Editing a nanobody against a VRR-NUC domain protein

The target was a VRR-NUC domain-containing protein from Lachnospiraceae. Its modeled site spanned helical surfaces and a short strand, with exposed hydrophobic side chains set among charged ones.

Target sequence: MIDFEQFKTKAEVIKYLKATKDISCQTTAQAEKYLRAHLPKESYYQDKIIKHIRELIPSSFVWKAAAGPYSRQGIPDICAVVNGRYYGFEVKRPFIGVLSKIQERTILQIRAAGGRAYVVTYPDEVTRILQKEIGGTP

Starting nanobody (VHH): EVQLVESGGGVVQPGRSLRLSCAASGFTIKDYNMHWVRQAPGKGLEWIGNIDPDGDKDYNPSLKSLVTISRDDSTNTLYLQMNSLRAEDTAIYYCARFNLRYPDDDYWGKGTLVTVSS

Modelled complex:
């Protein structure tokens, strides 16, 4: 199983896939198809981030946003209240995840309303965003 | 050093149009999503819209019919065209470059005041 976290860019992972003899990827298109098929799904990254927030700040209140016919479009996948502040985390798969216009707009509207919202892939990005909350400020 | 400077604000009569400018320095404006945001007196911030590097524009649905965002790459300048102004459009108008992934990497202009009054 490839550890995709070792790569910083899509170009790096594509180059690796094309150079690996046990992987039959001779073209960029074949490597992209392989990447889409073998990279973990968005839910894998979501689950790791939720677990990470709970471990990092046990007093936080964290939930996954539910989609339905009455739901507002573009709400970040992971919602949290941390020390009285709203946080929204829009989770994207590395290399291939695409932020929609509705998601971008929603993040900016949350920020304009006084909330915090960000696009994230990995737990360490969430740590960076929550860093001021870790210090135990009332 | 990244800087954003808005201009073109002032007092205008209801029903008139106004164009705001945002001069950018320290970066190439075409390479970023650029935004307009406003704040009416005693109110919170309201996102107006953006323009991305490809020139695609997205607007707050409540303002879409009233505003147009454009960009002049040769002068590194962002524009906001506002039409049919009403008193409720009185606000400080800001241009901004936001980072959606990293905290503390947002850049705002100082703002320019638009007052719509008879």
């Amino acid at each position: 199983m490839i550890d995709f976290e070792q790569f910083k860019t899509k170009a790096e992972v594509i180059k690796y896939l094309k150079a690996t003899k046990d992987i039959s990827c001779q073209t960029t298109a074949q490597a992209e198809k392989y990447l889409r098929a073998h990279l973990p799904k968005e839910s894998y990254y979501q689950d790791k981030i939720i677990k990470h927030i709970r471990e990092l700040i046990p007093s936080s209140f964290v939930w996954k946003a539910a989609a339905g016919p009455y739901s507002r479009q573009g709400i970040p996948d992971i919602c949290a209240v941390v020390n009285g502040r709203y946080y929204g985390f829009e989770v994207k798969r590395p290399f291939i995840g695409v932020l929609s216009k509705i998601q971008e707009r929603t993040i900016l509207q949350i920020r304009a309303a006084g909330g915090r919202a960000y696009v994230v892939t990995y737990p360490d990005e969430v740590t960076r965003i929550l860093q001021k909350e870790i210090g135990g400020t009332p | 050093e990244v800087q954003l400077v808005e201009s073109g604000g002032g007092v205008v009569q209801p029903g008139r149009s106004l164009r705001l400018s945002c001069a950018a320095s320290g970066f190439t404006i075409k390479d970023y999503n650029m935004h307009w945001v406003r704040q009416a007196p005693g109110k919170g911030l309201e996102w107006i819209g953006n323009i991305d590097p490809d020139g695609d524009k997205d607007y707050n649905p409540s303002l879409k019919s009233l505003v147009t965002i454009s960009r002049d790459d040769s002068t590194n300048t962002l524009y906001l065209q506002m039409n049919s102004l009403r008193a409720e459009d009185t606000a400080i108008y800001y241009c901004a470059r936001f980072n959606l992934r990293y905290p503390d990497d947002d850049y705002w202009g100082k703002g320019t005041l638009v007052t719509v009054s008879s």

All structures and outcomes were computed rather than measured, so every effect on binding should be read as a prediction. Numbering runs sequentially along each chain and follows no antibody scheme.

In the starting model, the binder's CDR1, CDR2 and framework met the helical target stretch from K101 to A112. CDR3 touched that stretch too, paired with the target strand at V119, and reached target E125, R128 and I129. A script chose each round's edits and applied them to the working design, the best one so far.

1. F98S/L100T changed two CDR3 residues. Both had rested against target L108, and binder L100 also touched target E104 and shared a backbone hydrogen bond with target V119. The calculation strongly disfavored the pair, and it was dropped. No reliable pose emerged. Small polar side chains probably covered the hydrophobic patch poorly, though neither edit could be blamed alone.

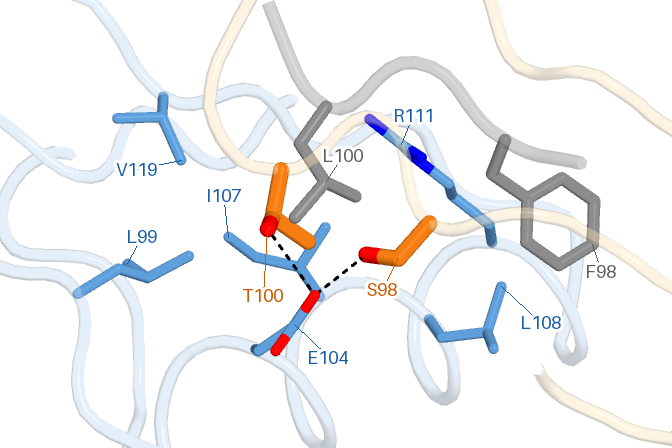
F98S/L100T near target E104, L108 and V119, with old side chains gray, new ones orange and target residues blue. These views use one predicted model apiece and draw its polar contacts as dashes; the text counts only contacts that most of the models share.

2. N33Q/N50R replaced asparagines in CDR1 and CDR2 that each hydrogen-bonded to target E104. The pair was favored and entered the working design. Binder Q33 kept the hydrogen bond, while R50 formed a salt bridge with target E104. Target K101 switched its salt bridge from binder D52 to D56, and binder D52 and D58 now lay near the like-charged target E104. A positive charge among these acids plausibly helped, although the glutamine's share was unknown.

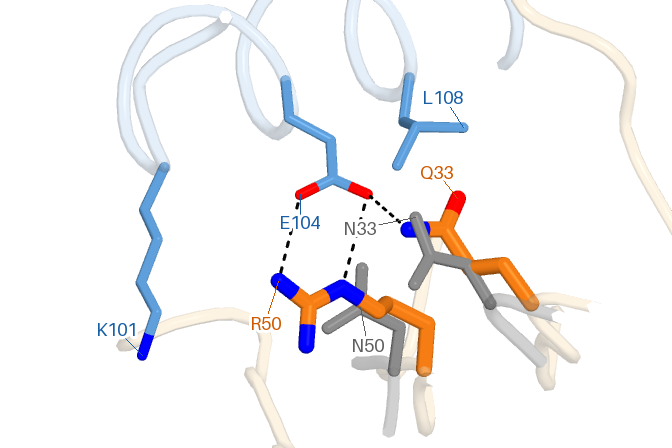
N33Q/N50R with target K101, E104 and L108.

3. D54K/F98I altered a CDR2 aspartate with no lasting target contact and the CDR3 phenylalanine on target L108. The calculation favored the result, and both edits were carried forward. Binder K54 found no steady partner, and I98 still lay against target L108. Elsewhere, binder D104 gained a salt bridge to target K132, and binder D52 no longer crowded the charge of target E104. The branched side chain may have fitted better, or the charge reversal may have eased an acidic CDR2.

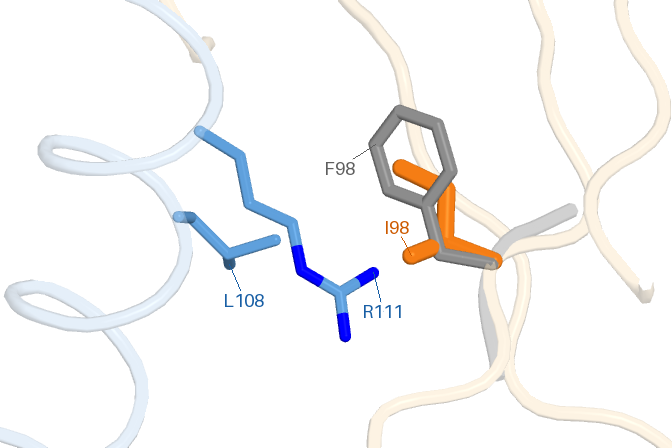
F98I with target L108 and R111.

4. L100E put an acid in place of the CDR3 leucine that leaned on target E104 and bonded to the backbone of target V119. It was strongly disfavored and discarded. The binder could not be placed with confidence. The likely cause was a carboxylate that faced the target's glutamate and gave up the leucine's hydrophobic surface.

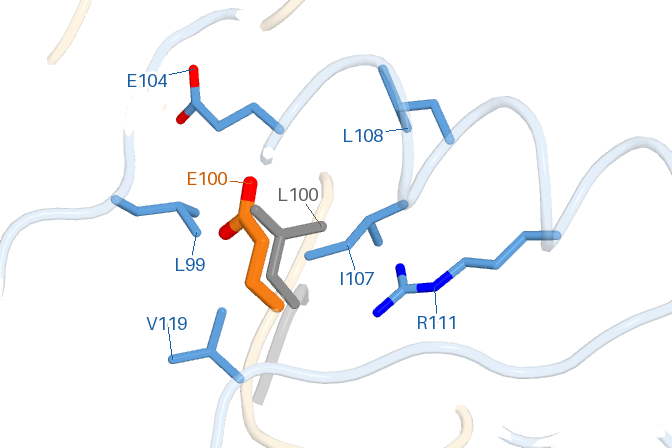
L100E with target L99, E104, I107, L108 and V119.

5. R50N/K57T, both in CDR2, replaced the arginine paired with target E104 and a lysine that grazed target K101. The calculation disfavored this pair, so the working design stood. Binder N50 made a hydrogen bond to target E104 in place of the salt bridge, and the bridges from binder D56 to target K101 and binder D104 to target K132 disappeared. Lost charge pairing seemed the likeliest explanation.

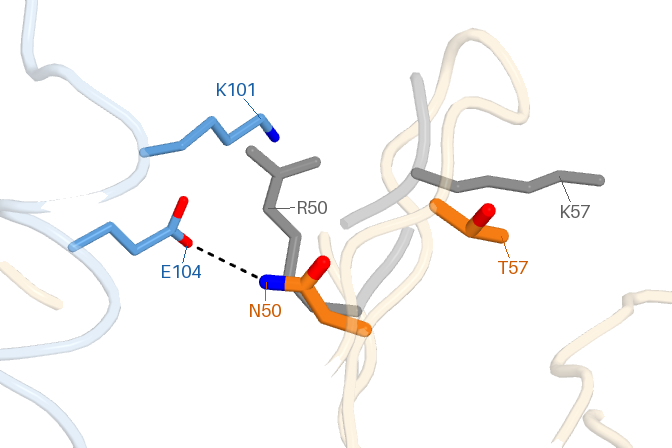
R50N/K57T with target K101 and E104.

6. R50N/D104E changed the binder's salt-bridge partners for target E104 and K132, respectively. The combination was strongly disfavored and set aside. Binder N50 again made only a hydrogen bond, and binder D56 lost target K101. The longer CDR3 acid paired with target R128 instead of K132, while binder P103 lost its contact with that arginine. This rearrangement may have added to the cost in CDR2.

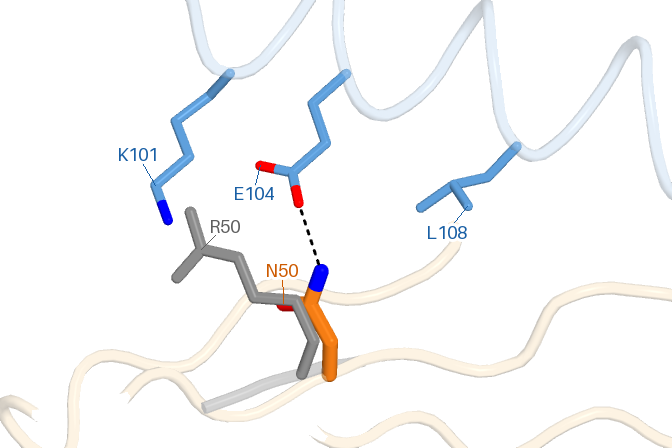
R50N with target K101, E104 and L108.

7. D58S/R101I removed two charges. In CDR2, D58 had bridged to target R105, touched target K101 and sat near target E104. In CDR3, R101 had lain across target V119 and bridged to target E125. Strongly disfavored by the calculation, the pair was not kept. There was no dependable pose to inspect, but neither replacement could form a salt bridge, which probably outweighed any relief of repulsion near target E104.

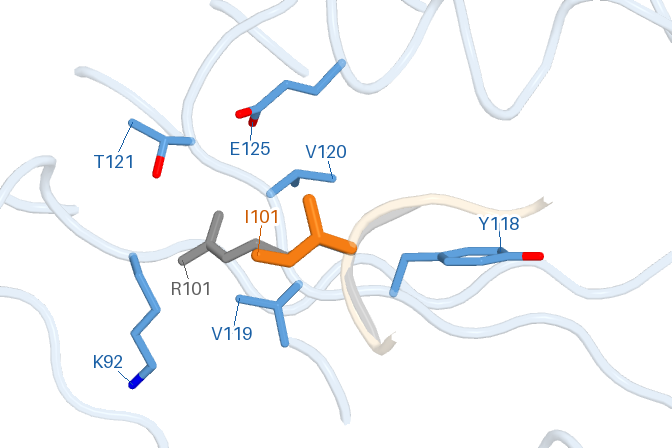
R101I with target Y118, V119, T121 and E125.

8. Y102R exchanged a CDR3 tyrosine that rested on target R128. The edit was favored and joined the working design. Binder R102 sat close to the like charge of target R128, and no other contact changed. Such an arrangement would normally be repulsive, so the contacts did not explain the gain.

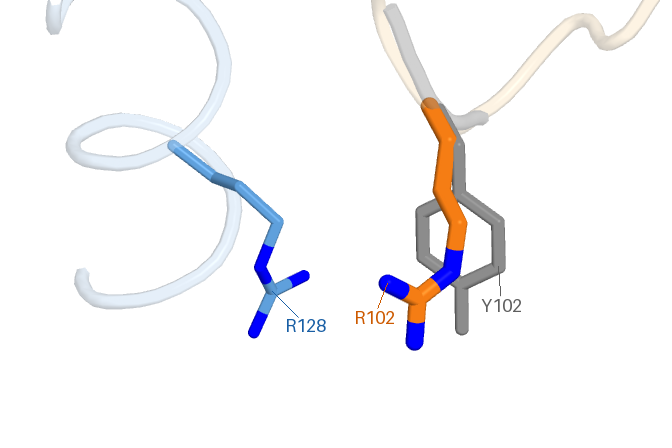
Y102R with target R128.

9. R50K/D58E preserved both CDR2 charges while reshaping the side chains that bridged to target E104 and R105. The calculation strongly disfavored it, and neither edit was retained. Both salt bridges survived, but binder Q33 lost its hydrogen bond to target E104 and binder D56 lost target K101. The surrounding network apparently depended on side-chain length and shape as well as charge.

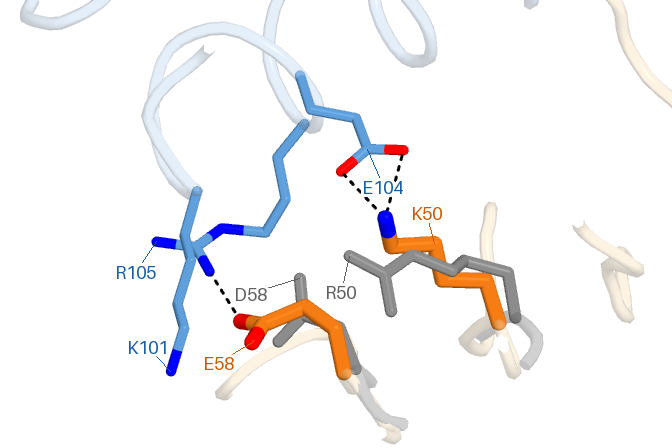
R50K/D58E with target K101, E104 and R105.

10. I98L/D104E changed the CDR3 residues that touched target L108 and bridged to target K132. This pair was disfavored and left behind. Binder L98 only brushed target L108 and R111, and the new glutamate only brushed target R128. Binder P103 lost contact with that arginine, although binder R101 gained a hydrogen bond to target T121. Looser contacts at both edited positions probably accounted for the decline.

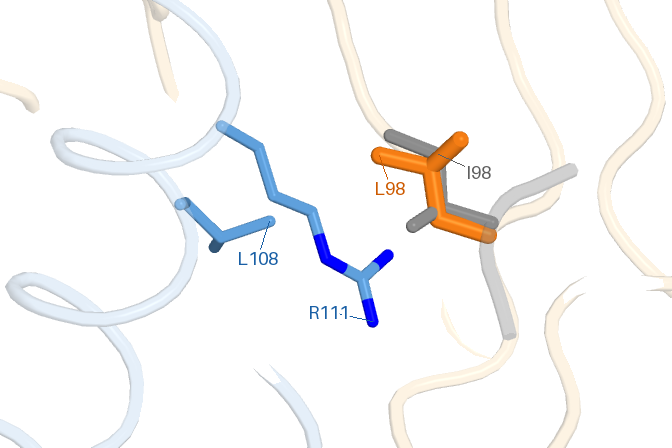
I98L with target L108 and R111.

11. R50N/R102Y restored two starting residues, replacing the arginine paired with target E104 and the one beside target R128. The reversion was strongly disfavored, so both arginines stayed. Binder Y102 settled back onto target R128, N50 hydrogen-bonded to target E104, and D56 again lost target K101. Given round 8, the tyrosine likely carried part of the cost and the reduced CDR2 network the rest.

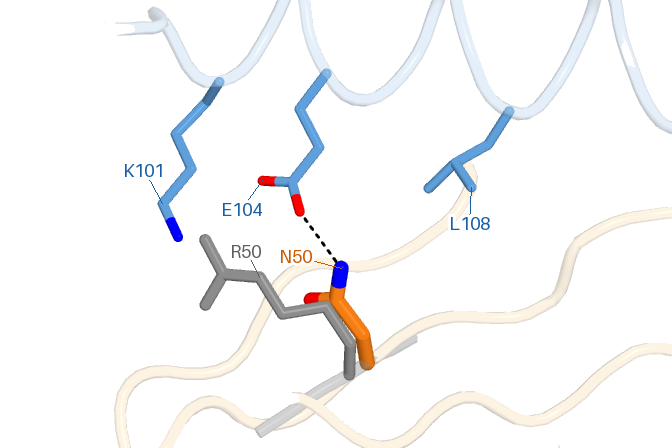
R50N beside target K101, E104 and L108.

12. N99G/L100Q edited neighbors in CDR3. Binder N99 had made a backbone hydrogen bond to target R111, while L100 touched target E104 and paired with the backbone of target V119. The calculation strongly disfavored the variant, which was dropped. Its pose was uncertain. Glycine may have loosened the loop where it met the target strand, and glutamine may have been too polar for the leucine's place.

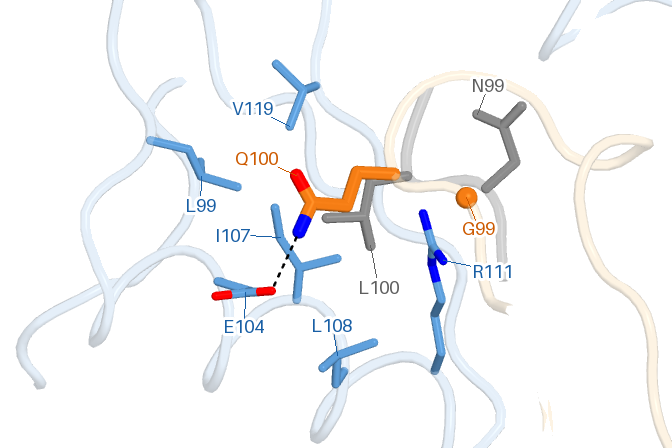
N99G/L100Q with target E104, L108, R111 and V119.

13. Y59Q/R102I replaced a CDR2 tyrosine that skimmed target R105 and the CDR3 arginine near target R128. The calculation was essentially indifferent, and the working design remained as it was. Binder Q59 still skimmed target R105, and I102 lightly touched target Y118. Both positions seemed peripheral, though opposing effects could have canceled.

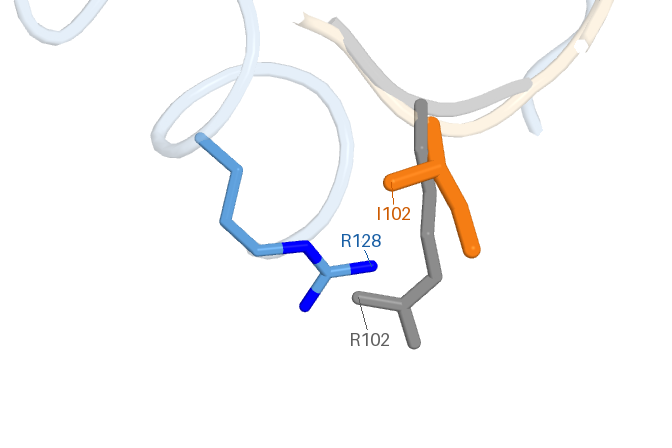
R102I with target R128.

14. R50N/R102D removed the arginine bridging to target E104 and reversed the binder's charge beside target R128. It was strongly disfavored and went no further. Binder D102 found no stable contact, despite the opposite charge on offer. Binder N50 hydrogen-bonded to target E104, while binder D56, N99 and P103 lost their respective links to target K101, R111 and R128. Disturbance in both loops probably contributed.

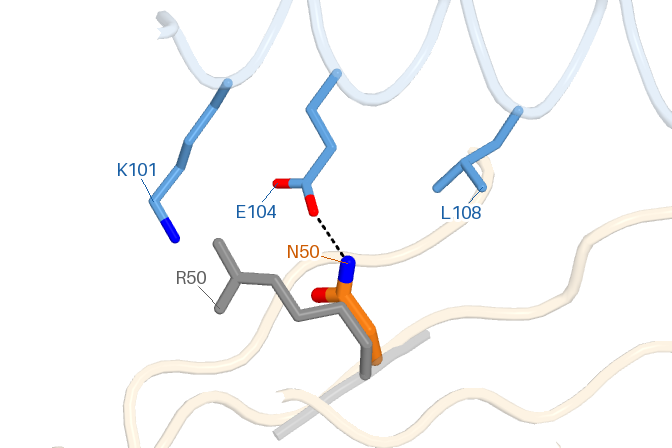
R50N near target K101, E104 and L108.

15. L100Y enlarged the CDR3 residue that lay on target E104 and paired with target V119. The edit was neither favored nor disfavored, and leucine stayed. Binder Y100 kept the backbone bond, touched target L99, E104, I107, L108 and V119, and hydrogen-bonded to target E104. The site seemed to have room for a ring, but the added contacts brought no clear gain in predicted binding.

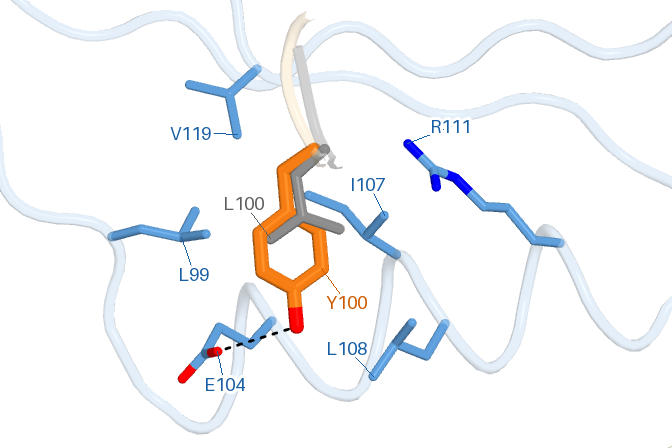
L100Y with target L99, E104, I107, L108 and V119.

16. P103L replaced the CDR3 proline nestled against target Y118, R128 and I129. The calculation strongly disfavored this single edit, and proline was retained. Binder L103 reached only target Y118. The compact proline ring probably fitted this surface better, and its restricted backbone may have held the loop in shape.

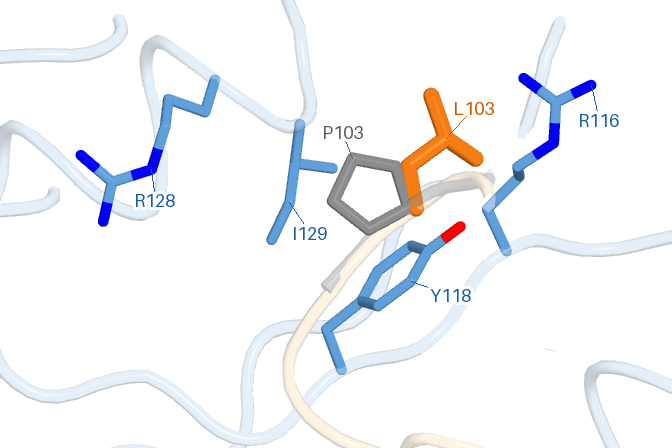
P103L with target R116, Y118, R128 and I129.

17. K30S/R50N changed a CDR1 lysine with no persistent target contact and the CDR2 arginine paired with target E104. The pair was disfavored and was not adopted. Once more binder N50 offered a hydrogen bond in place of the salt bridge, and binder D56 lost target K101. Because binder S30 also had no steady partner, the missing arginine was the more likely cause.

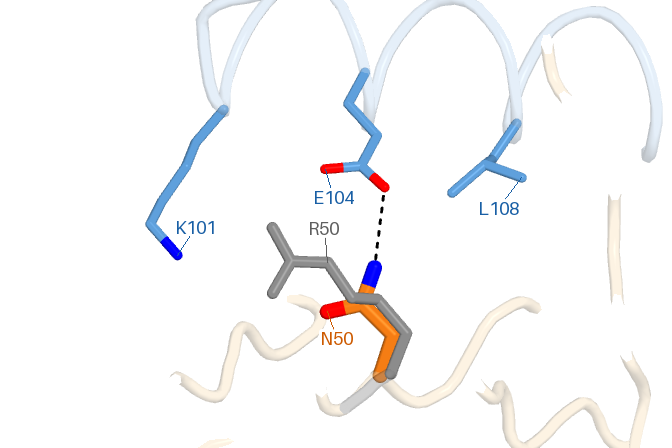
R50N alongside target K101, E104 and L108.

18. P103W put a large aromatic residue in place of the proline on target Y118, R128 and I129. The calculation disfavored it, leaving the working design unchanged. Binder W103 touched target Y118, I129 and K132 and hydrogen-bonded to the backbone of target R128, while binder R102 no longer sat near that arginine. Broader contact may explain why tryptophan cost less than leucine, though neither could supply proline's backbone restraint.

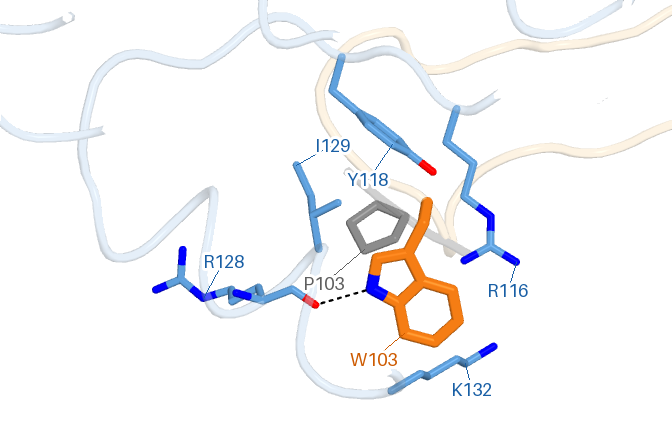
P103W with target Y118, R128, I129 and K132.

The best design overall was the one reached in round 8, carrying N33Q/N50R/D54K/F98I/Y102R. The calculation strongly favored it over the start, and its interface was predicted with confidence.

Final sequence: EVQLVESGGGVVQPGRSLRLSCAASGFTIKDYQMHWVRQAPGKGLEWIGRIDPKGDKDYNPSLKSLVTISRDDSTNTLYLQMNSLRAEDTAIYYCARINLRRPDDDYWGKGTLVTVSS

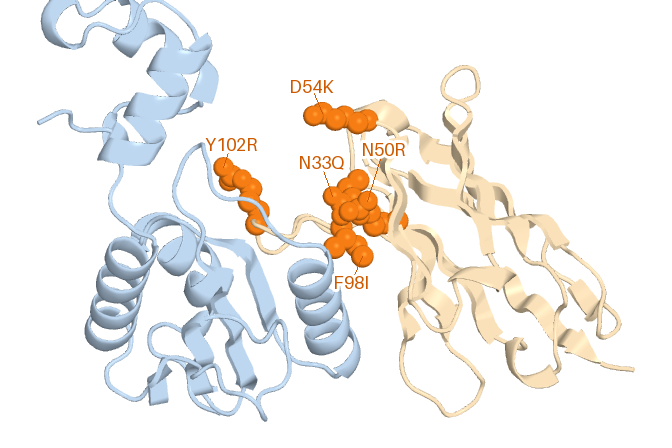
The whole final complex, with the target pale blue, the binder pale orange and side chains that differ from the start as orange spheres.

Against this target, the predictions favor a well-fitted charge network around target K101, E104 and R105. Binder R50 and Q33 engaged the glutamate, while binder D56 and D58 paired with the lysine and arginine. Every variant that gave up R50 was disfavored and lost the D56 bridge, although each also carried a second edit. Even the charge-preserving R50K/D58E fared poorly.

In CDR3, the predictions favor hydrophobic side chains at binder positions 98 and 100, with isoleucine against target L108 and leucine or tyrosine where the backbone pairs with target V119. They also favor proline at 103, against target Y118, R128 and I129. Around these, the best design kept salt bridges from binder R101, D104 and D106 to target E125, K132 and R111, respectively. Arginine was preferred to tyrosine at binder position 102, for no reason visible in the contacts.

The changes to avoid, by these predictions, are an acid at binder position 100 and leucine or tryptophan at 103. Paired edits also argue against threonine or glutamine at 100, lengthening binder D104, and removing the charges of binder D58 and R101 together.